Student: Which two sequences are we starting from?

Tutor: The target is a bacterial DUF4258 domain-containing protein, and the binder is a 92-residue minibinder.
Target sequence: MTNRPHTLDHDVSEEEVEDVLLHPGEDRLGGEGSRVALGKTAGGRYLRVVYVPDPAPSSVFIVTAYELKGKPLAAYKRRLRRKRRR
Starting binder, the first baseline: LKLEASPKLRIDDDLPVGPPDGSVVIEVEGDRAVARIAFKGVAALLTYDRRTGAVEIIFSSAVLGMSDEELGELAVRVYRAYLELKRRLAAQ

Predicted complex (target, then binder):
């Protein structure tokens, strides 16, 4: 019998990741040269995507991606509104 | 934009206990290689299949509590392990 607690559903498709990476609302440095992209997919989900740029600059390695909800989502939307004022 | 290997990404707390924190254990069998990674209380399991190019990354739920800095450090460790898995399989 599996001992798997199901606390979160993080099944994010490659298409959803590509949506965010191609048109991020925010993309910033993480630690150690990693990057964090936040954005909305075509289907309306808001994602946080953590990735590492490959030294051959035509590609990225996706480490994790998950849906933003609650306070992190609200904070992202506030930051996005502030940037649009320009 | 190109995705390197297009990993299948999951959170699962049913991971085996990993190596000592901050270390990586790699096992290669045939066309498959597996890395078990432990970093700051987070377990990660990375698999790579040379035949299909399939990559899977599974994290314990503790990953959701990491700061951006810590998550970035973990991300680089996972990426380096991925490169090492490919290197070892290519050397067979």
């Amino acid at each position: 019998m599996t001992n798997r607690p199901h606390t979160l559903d993080h099944d994010v498709s490659e298409e959803e990741v590509e949506d965010v990476l191609l048109h991020p609302g925010e993309d910033r440095l993480g630690g150690e040269g990693s990057r964090v992209a936040l954005g909305k997919t075509a289907g309306g989900r808001y994602l946080r995507v953590v990735y590492v740029p490959d030294p051959a600059p035509s590609s990225v390695f996706i480490v994790t991606a998950y849906e933003l909800k609650g306070k992190p989502l609200a904070a992202y939307k506030r930051r996005l509104r502030r940037k649009r004022r320009r | 934009l190109k995705l390197e290997a297009s990993p299948k990404l999951r959170i699962d707390d049913d991971l085996p206990v990993g190596p000592p924190d901050g270390s990586v254990v790699i096992e290669v069998e045939g066309d498959r290689a597996v890395a078990r990674i432990a970093f700051k209380g987070v377990a990660a399991l990375l698999t790579y299949d040379r035949r299909t190019g399939a990559v899977e990354i599974i994290f314990s739920s503790a990953v959701l509590g990491m700061s951006d800095e810590e998550l970035g450090e973990l991300a680089v460790r996972v990426y380096r392990a991925y490169l090492e898995l490919k290197r070892r399989l290519a050397a067979q």

Student: What does the site look like, and how solid is the evidence?

Tutor: Everything here, structures and binding effects alike, is computed; nothing has been measured. The target offers a greasy strand running from V60 to Y66, a helix contributing E14, V17, E18, L21 and L22, a basic pair, R28 and R48, and acidic spots at E32 and D54. In the starting model, the binder lays its N-terminal segment, strand 5 and helix 2 across this surface. Each mutant is compared with the baseline of its moment, and a mutant predicted to be better replaces it.

Student: Take helix 2 first. What does A75->I do to the interaction with the target?

Tutor: It is predicted to loosen it, so the baseline stays. A75 is a small residue resting against target V63. With isoleucine, the model gives no binding arrangement worth trusting, so the contacts can't explain the loss. A reasonable inference is that the added bulk is hard to fit here.

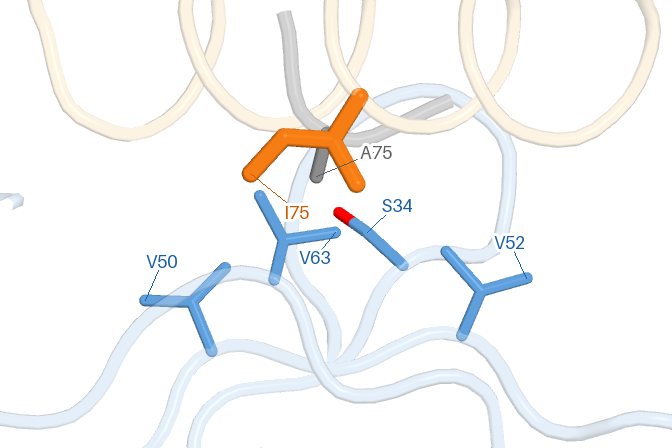
Close-up of A75->I, with the old side chain in gray, the new one in orange and target residues S34, V50, V52 and V63 in blue. These views use one predicted model apiece and draw its polar contacts as dashes; the text follows the consensus of the predictions, so the two can differ.

Student: I'm tempted to drop Y82->L from the panel. Would that mean missing a better binder?

Tutor: No, drop it; predicted binding declines. Y82, also on helix 2, lies against target F61. Leucine keeps the grease but loses the aromatic ring, which may be what suits a phenylalanine neighbor. The mutant has no reliable modelled pose, so that stays an inference.

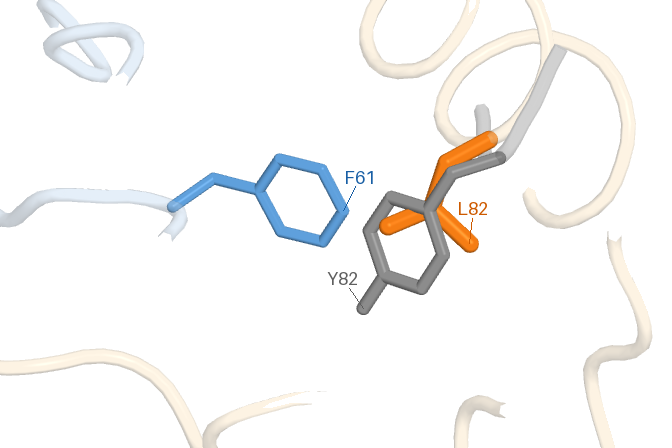
Close-up of Y82->L beside target residue F61.

Student: Evaluate the effect of V78->T on the affinity of the binder for the target.

Tutor: No discernible effect on predicted affinity, and the baseline is unchanged. V78 on helix 2 only grazes target F61, and threonine, similar in size, does the same. Elsewhere, binder L3 lets go of target E18, apparently at little cost.

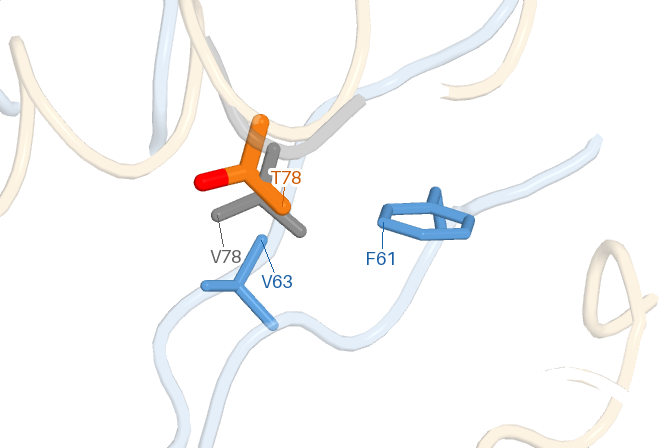
Close-up of V78->T, with target residues F61 and V63.

Student: Relative to the baseline, is the L9->I mutant a tighter or a looser binder?

Tutor: Looser, by prediction, so it isn't carried forward. L9 sits on strand 1 and covers V63, T64 and A65 of the target strand. Isoleucine is just as greasy and equal in size, so the loss suggests that side-chain shape matters. With no dependable pose for the mutant, the contacts can't confirm it.

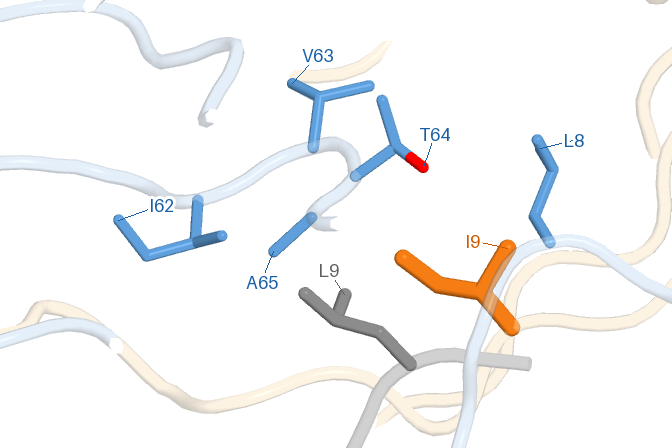
Close-up of L9->I, with target residues L8, I62, V63, T64 and A65.

Student: Up, down, or flat: predicted binding after D68->K?

Tutor: Down, and the baseline stands. D68 on helix 2 forms salt bridges with target R28 and R48. Lysine reverses the charge, putting positive near positive. Repulsion is the likely reason, though the model doesn't settle on a credible pose that would show it.

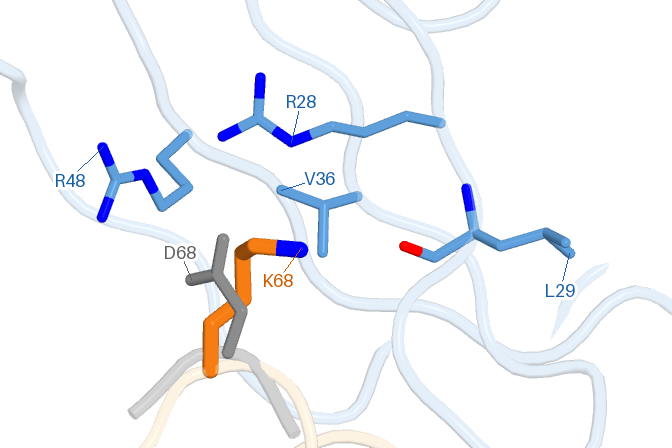
Close-up of D68->K, with target residues R28, L29, V36 and R48.

Student: Back to position 78. Would V78->S be considered an affinity-maturing change?

Tutor: No, it is predicted to erode affinity, and the baseline holds. Valine's light touch on target F61 gives way to a smaller, polar side chain, and the modelled pose is no longer trustworthy. Threonine, which is also polar but keeps a methyl group, was neutral here, so the lost greasy bulk is a plausible culprit.

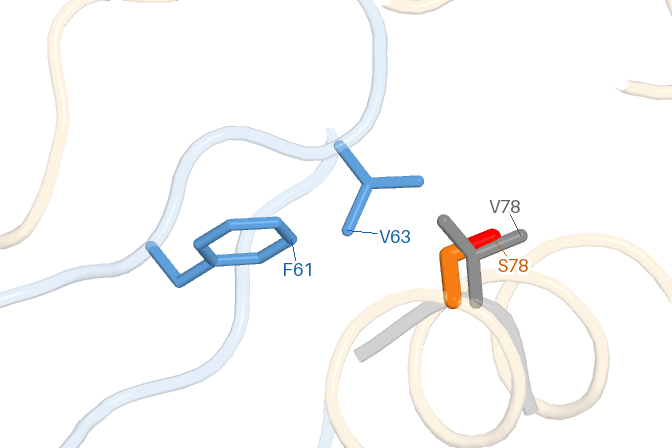
Close-up of V78->S, with target residues F61 and V63.

Student: What does G72->N do to the interaction with the target?

Tutor: It loosens it, according to the prediction, so G72 remains in the baseline. This helix 2 glycine passes close to target G31, E32 and S34 without firm contact. Asparagine adds a side chain where there was none, and crowding may be the problem. Again, no solid pose exists to check that against.

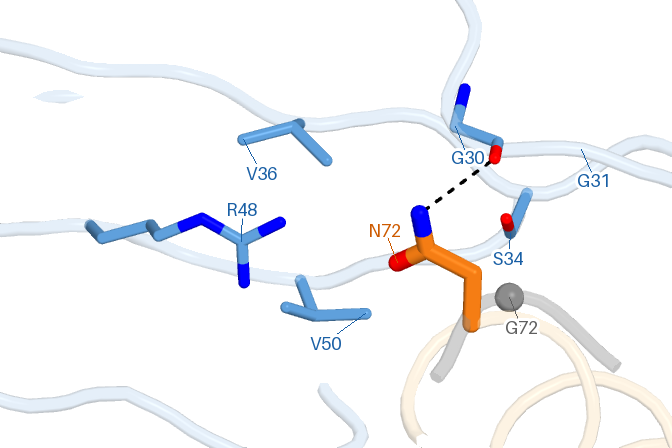
Close-up of G72->N, with target residues G30, G31, S34, V36, R48 and V50.

Student: I'm tempted to drop F59->L from the panel. Would that mean missing a better binder?

Tutor: Yes, keep it; it is predicted to bind far better, and it becomes the new baseline. On strand 5, F59 covers target V63 and T64, while L59 keeps only T64. Around it, I11 now reaches target Y66 and V78 reaches V63, though P7 loses I62. The smaller side chain may let its neighbors settle better, but this modest reshuffle doesn't really account for so large a gain.

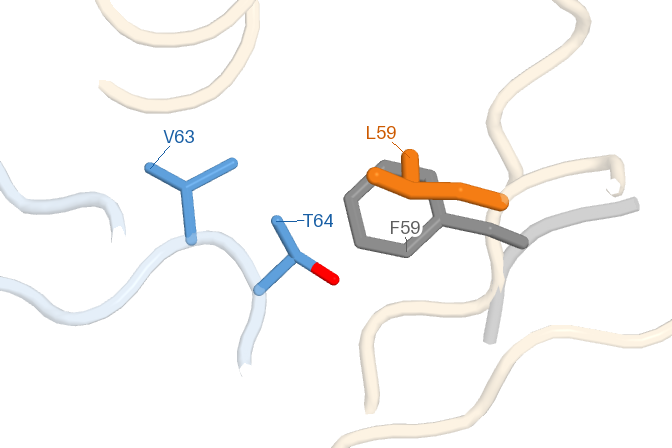
Close-up of F59->L, with target residues V63 and T64.

Student: With L59 in place, evaluate the effect of L9->K on the affinity of the binder for the target.

Tutor: Predicted affinity falls sharply, and the baseline stays. In this baseline, L9 packs against target I62, V63 and T64; K9 keeps only T64. I11 also loses Y66, and L59 loses T64. A few contacts appear nearby, such as A5 on F61, but they don't make up for it. The likely reason is that a charged side chain is a poor match for a greasy strand.

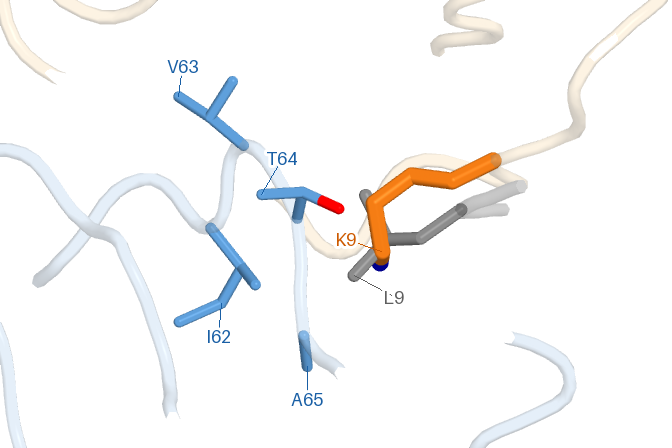
Close-up of L9->K, with target residues I62, V63, T64 and A65.

Student: Relative to the baseline, is the E73->R mutant a tighter or a looser binder?

Tutor: Tighter, by prediction, and it is carried forward alongside L59. E73 on helix 2 sits near target E32, negative facing negative. R73 turns that into a salt bridge with E32 and also touches G31. In the same model, binder R77 forms a salt bridge with E32 too, and D12 hydrogen-bonds to target H6. Swapping repulsion for attraction is the natural inference.

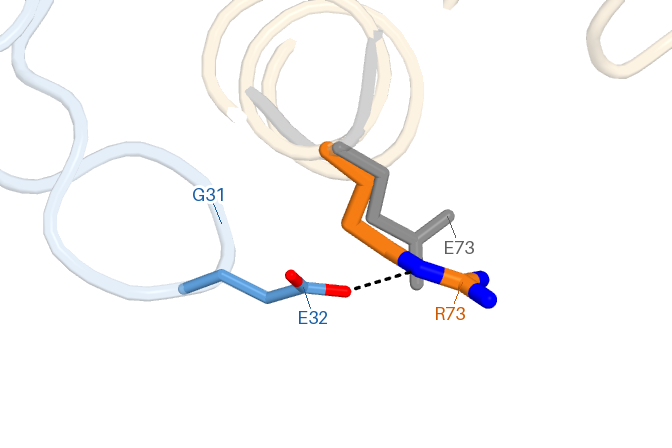
Close-up of E73->R, with target residues G31 and E32.

Student: Up, down, or flat: predicted binding after L9->P?

Tutor: Far down, so L9 is kept. P9 still touches target V63 and T64 but gives up I62. P7 also loses F61, I11 loses Y66, and the bond between D12 and H6 disappears. Proline is rigid and tends to disrupt strands, which could explain why the damage spreads beyond position 9.

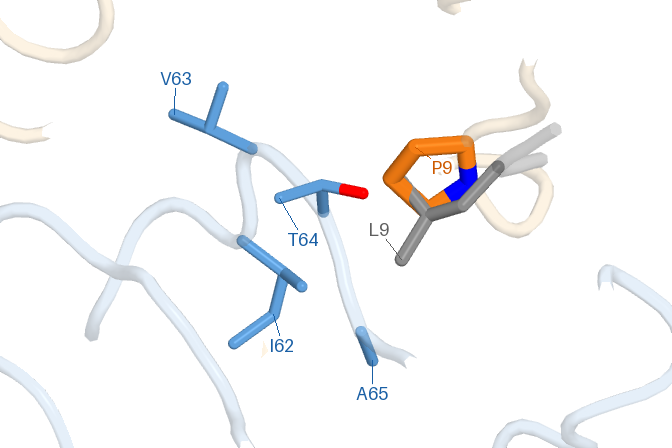
Close-up of L9->P, with target residues I62, V63, T64 and A65.

Student: Would E69->Q be considered an affinity-maturing change?

Tutor: No, predicted affinity stays flat, and the baseline is unchanged. E69 on helix 2 merely skims target G30 and G31, and Q69 skims G30 alone. With no charged partner in contact, removing the negative charge probably matters little. Elsewhere, V76 gains S34 while D12 loses its bond to H6.

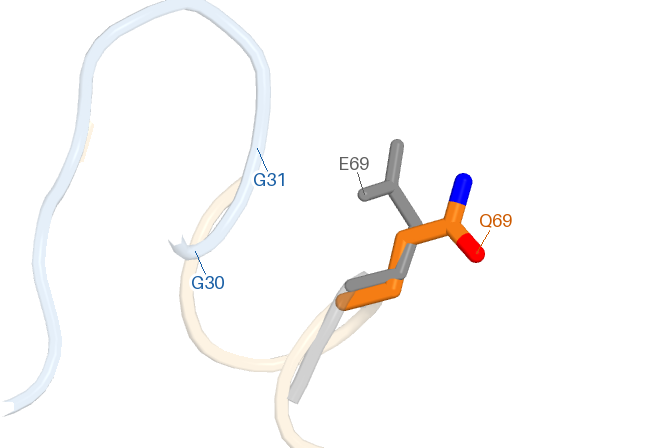
Close-up of E69->Q, with target residues G30 and G31.

Student: What does P7->F do to the interaction with the target?

Tutor: It tightens it, the model predicts, and the baseline now carries F7, L59 and R73. P7 on strand 1 touches only F61 of the target. F7 instead packs against S13, E14, V17 and I62, and its backbone hydrogen-bonds to E14. E4 gains a hydrogen bond to S59, while S6 loses one to E14 and L9 gives up I62 and V63. The larger greasy surface of phenylalanine probably outweighs those losses.

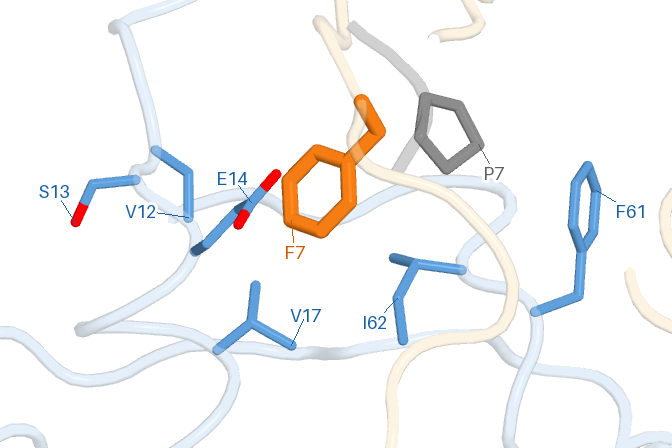
Close-up of P7->F, with target residues V12, S13, E14, V17, F61 and I62.

Student: Position 75 again. I'm tempted to drop A75->V from the panel. Would that mean missing a better binder?

Tutor: No, drop it; predicted binding is far worse. V75 keeps target V63 and even adds V50, yet F7 loses S13 and R77 loses its salt bridge with E32. As with isoleucine, the simplest inference is that extra bulk here pushes its surroundings out of place.

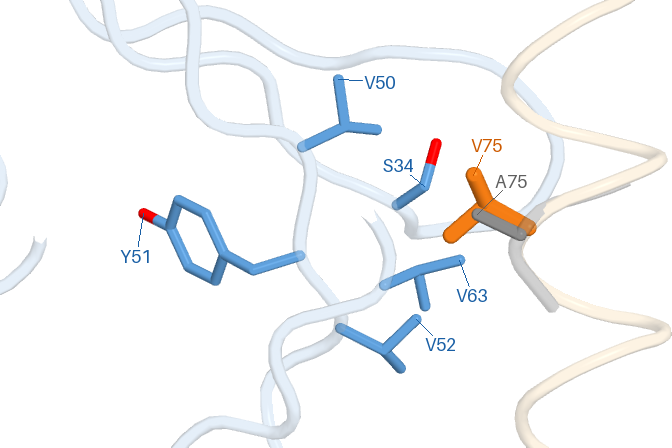
Close-up of A75->V, with target residues S34, V50, Y51, V52 and V63.

Student: Evaluate the effect of Y82->M on the affinity of the binder for the target.

Tutor: Predicted affinity decreases, and Y82 stays. M82 still packs against target F61, so contact alone isn't enough. Losing the aromatic ring fits this result and the leucine one. There are side effects too: L1 loses E18, L3 loses E14, and E4 loses its hydrogen bond to S59.

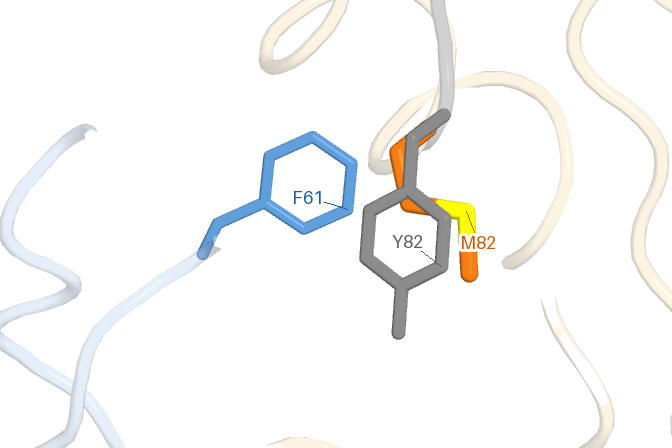
Close-up of Y82->M beside target residue F61.

Student: Relative to the baseline, is the D68->Y mutant a tighter or a looser binder?

Tutor: Much looser, by prediction, so D68 remains. Tyrosine has no negative charge with which to hold target R28 and R48. That matches the lysine result, although here too the model offers no pose firm enough to inspect.

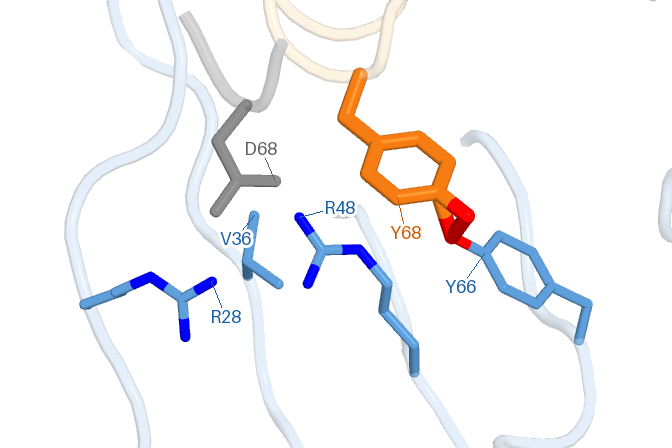
Close-up of D68->Y, with target residues R28, V36, R48 and Y66.

Student: Up, down, or flat: predicted binding after I11->V?

Tutor: Down, and the baseline stands. I11 on strand 1 packs against target Y66, whereas V11 touches L8 instead. Valine is a little shorter, which may be why it no longer reaches Y66.

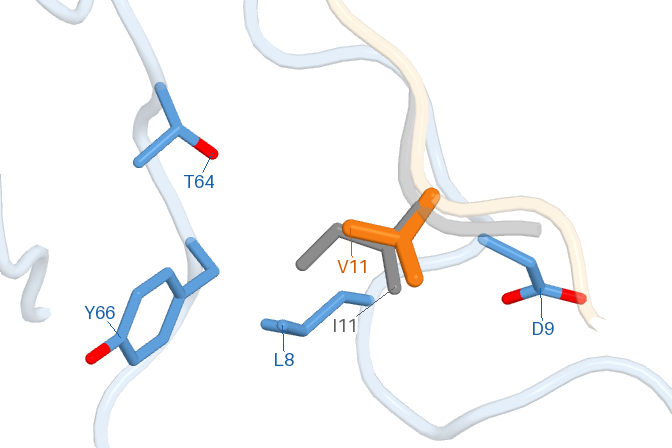
Close-up of I11->V, with target residues L8, D9, T64 and Y66.

Student: So which design comes out on top?

Tutor: The baseline as it now stands, P7->F/F59->L/E73->R, predicted to bind far better than the starting design.
Final binder: LKLEASFKLRIDDDLPVGPPDGSVVIEVEGDRAVARIAFKGVAALLTYDRRTGAVEIILSSAVLGMSDEELGRLAVRVYRAYLELKRRLAAQ

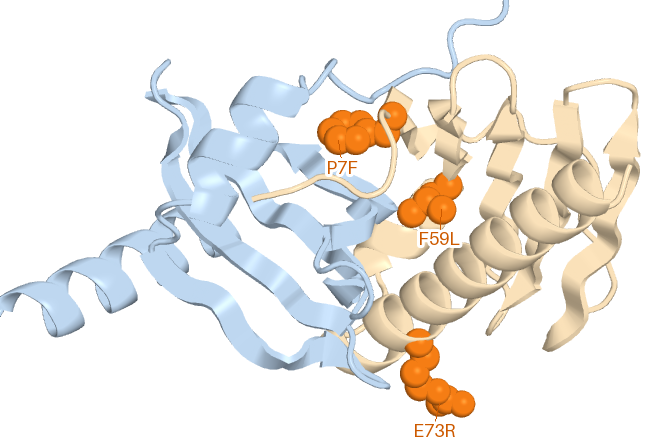
The whole final complex, with the target in pale blue, the binder in pale orange and the side chains that differ from the start as orange spheres.

Student: What does this target want from a binder?

Tutor: The predictions favor greasy side chains along the target's V60 to Y66 strand, chosen for shape as well as grease. Position 9 wants leucine: isoleucine, lysine and proline all lose. Position 11 prefers isoleucine to valine, and position 59 prefers leucine to phenylalanine, for reasons the contacts leave partly open. At position 7, a large aromatic reaches the helix around E14 and V17.

On helix 2, charge should complement the target. Keep D68 facing R28 and R48, and place a positive residue at 73 to meet E32. Keep tyrosine at 82, against F61. Position 78 tolerates threonine but not serine, and 69 accepts a neutral swap.

Avoid bulk at 75, where both larger residues fail, and probably a side chain at 72, though only asparagine was tried there. Avoid a positive charge near the arginines, a negative one near E32, and charge or proline at the center of the greasy strand.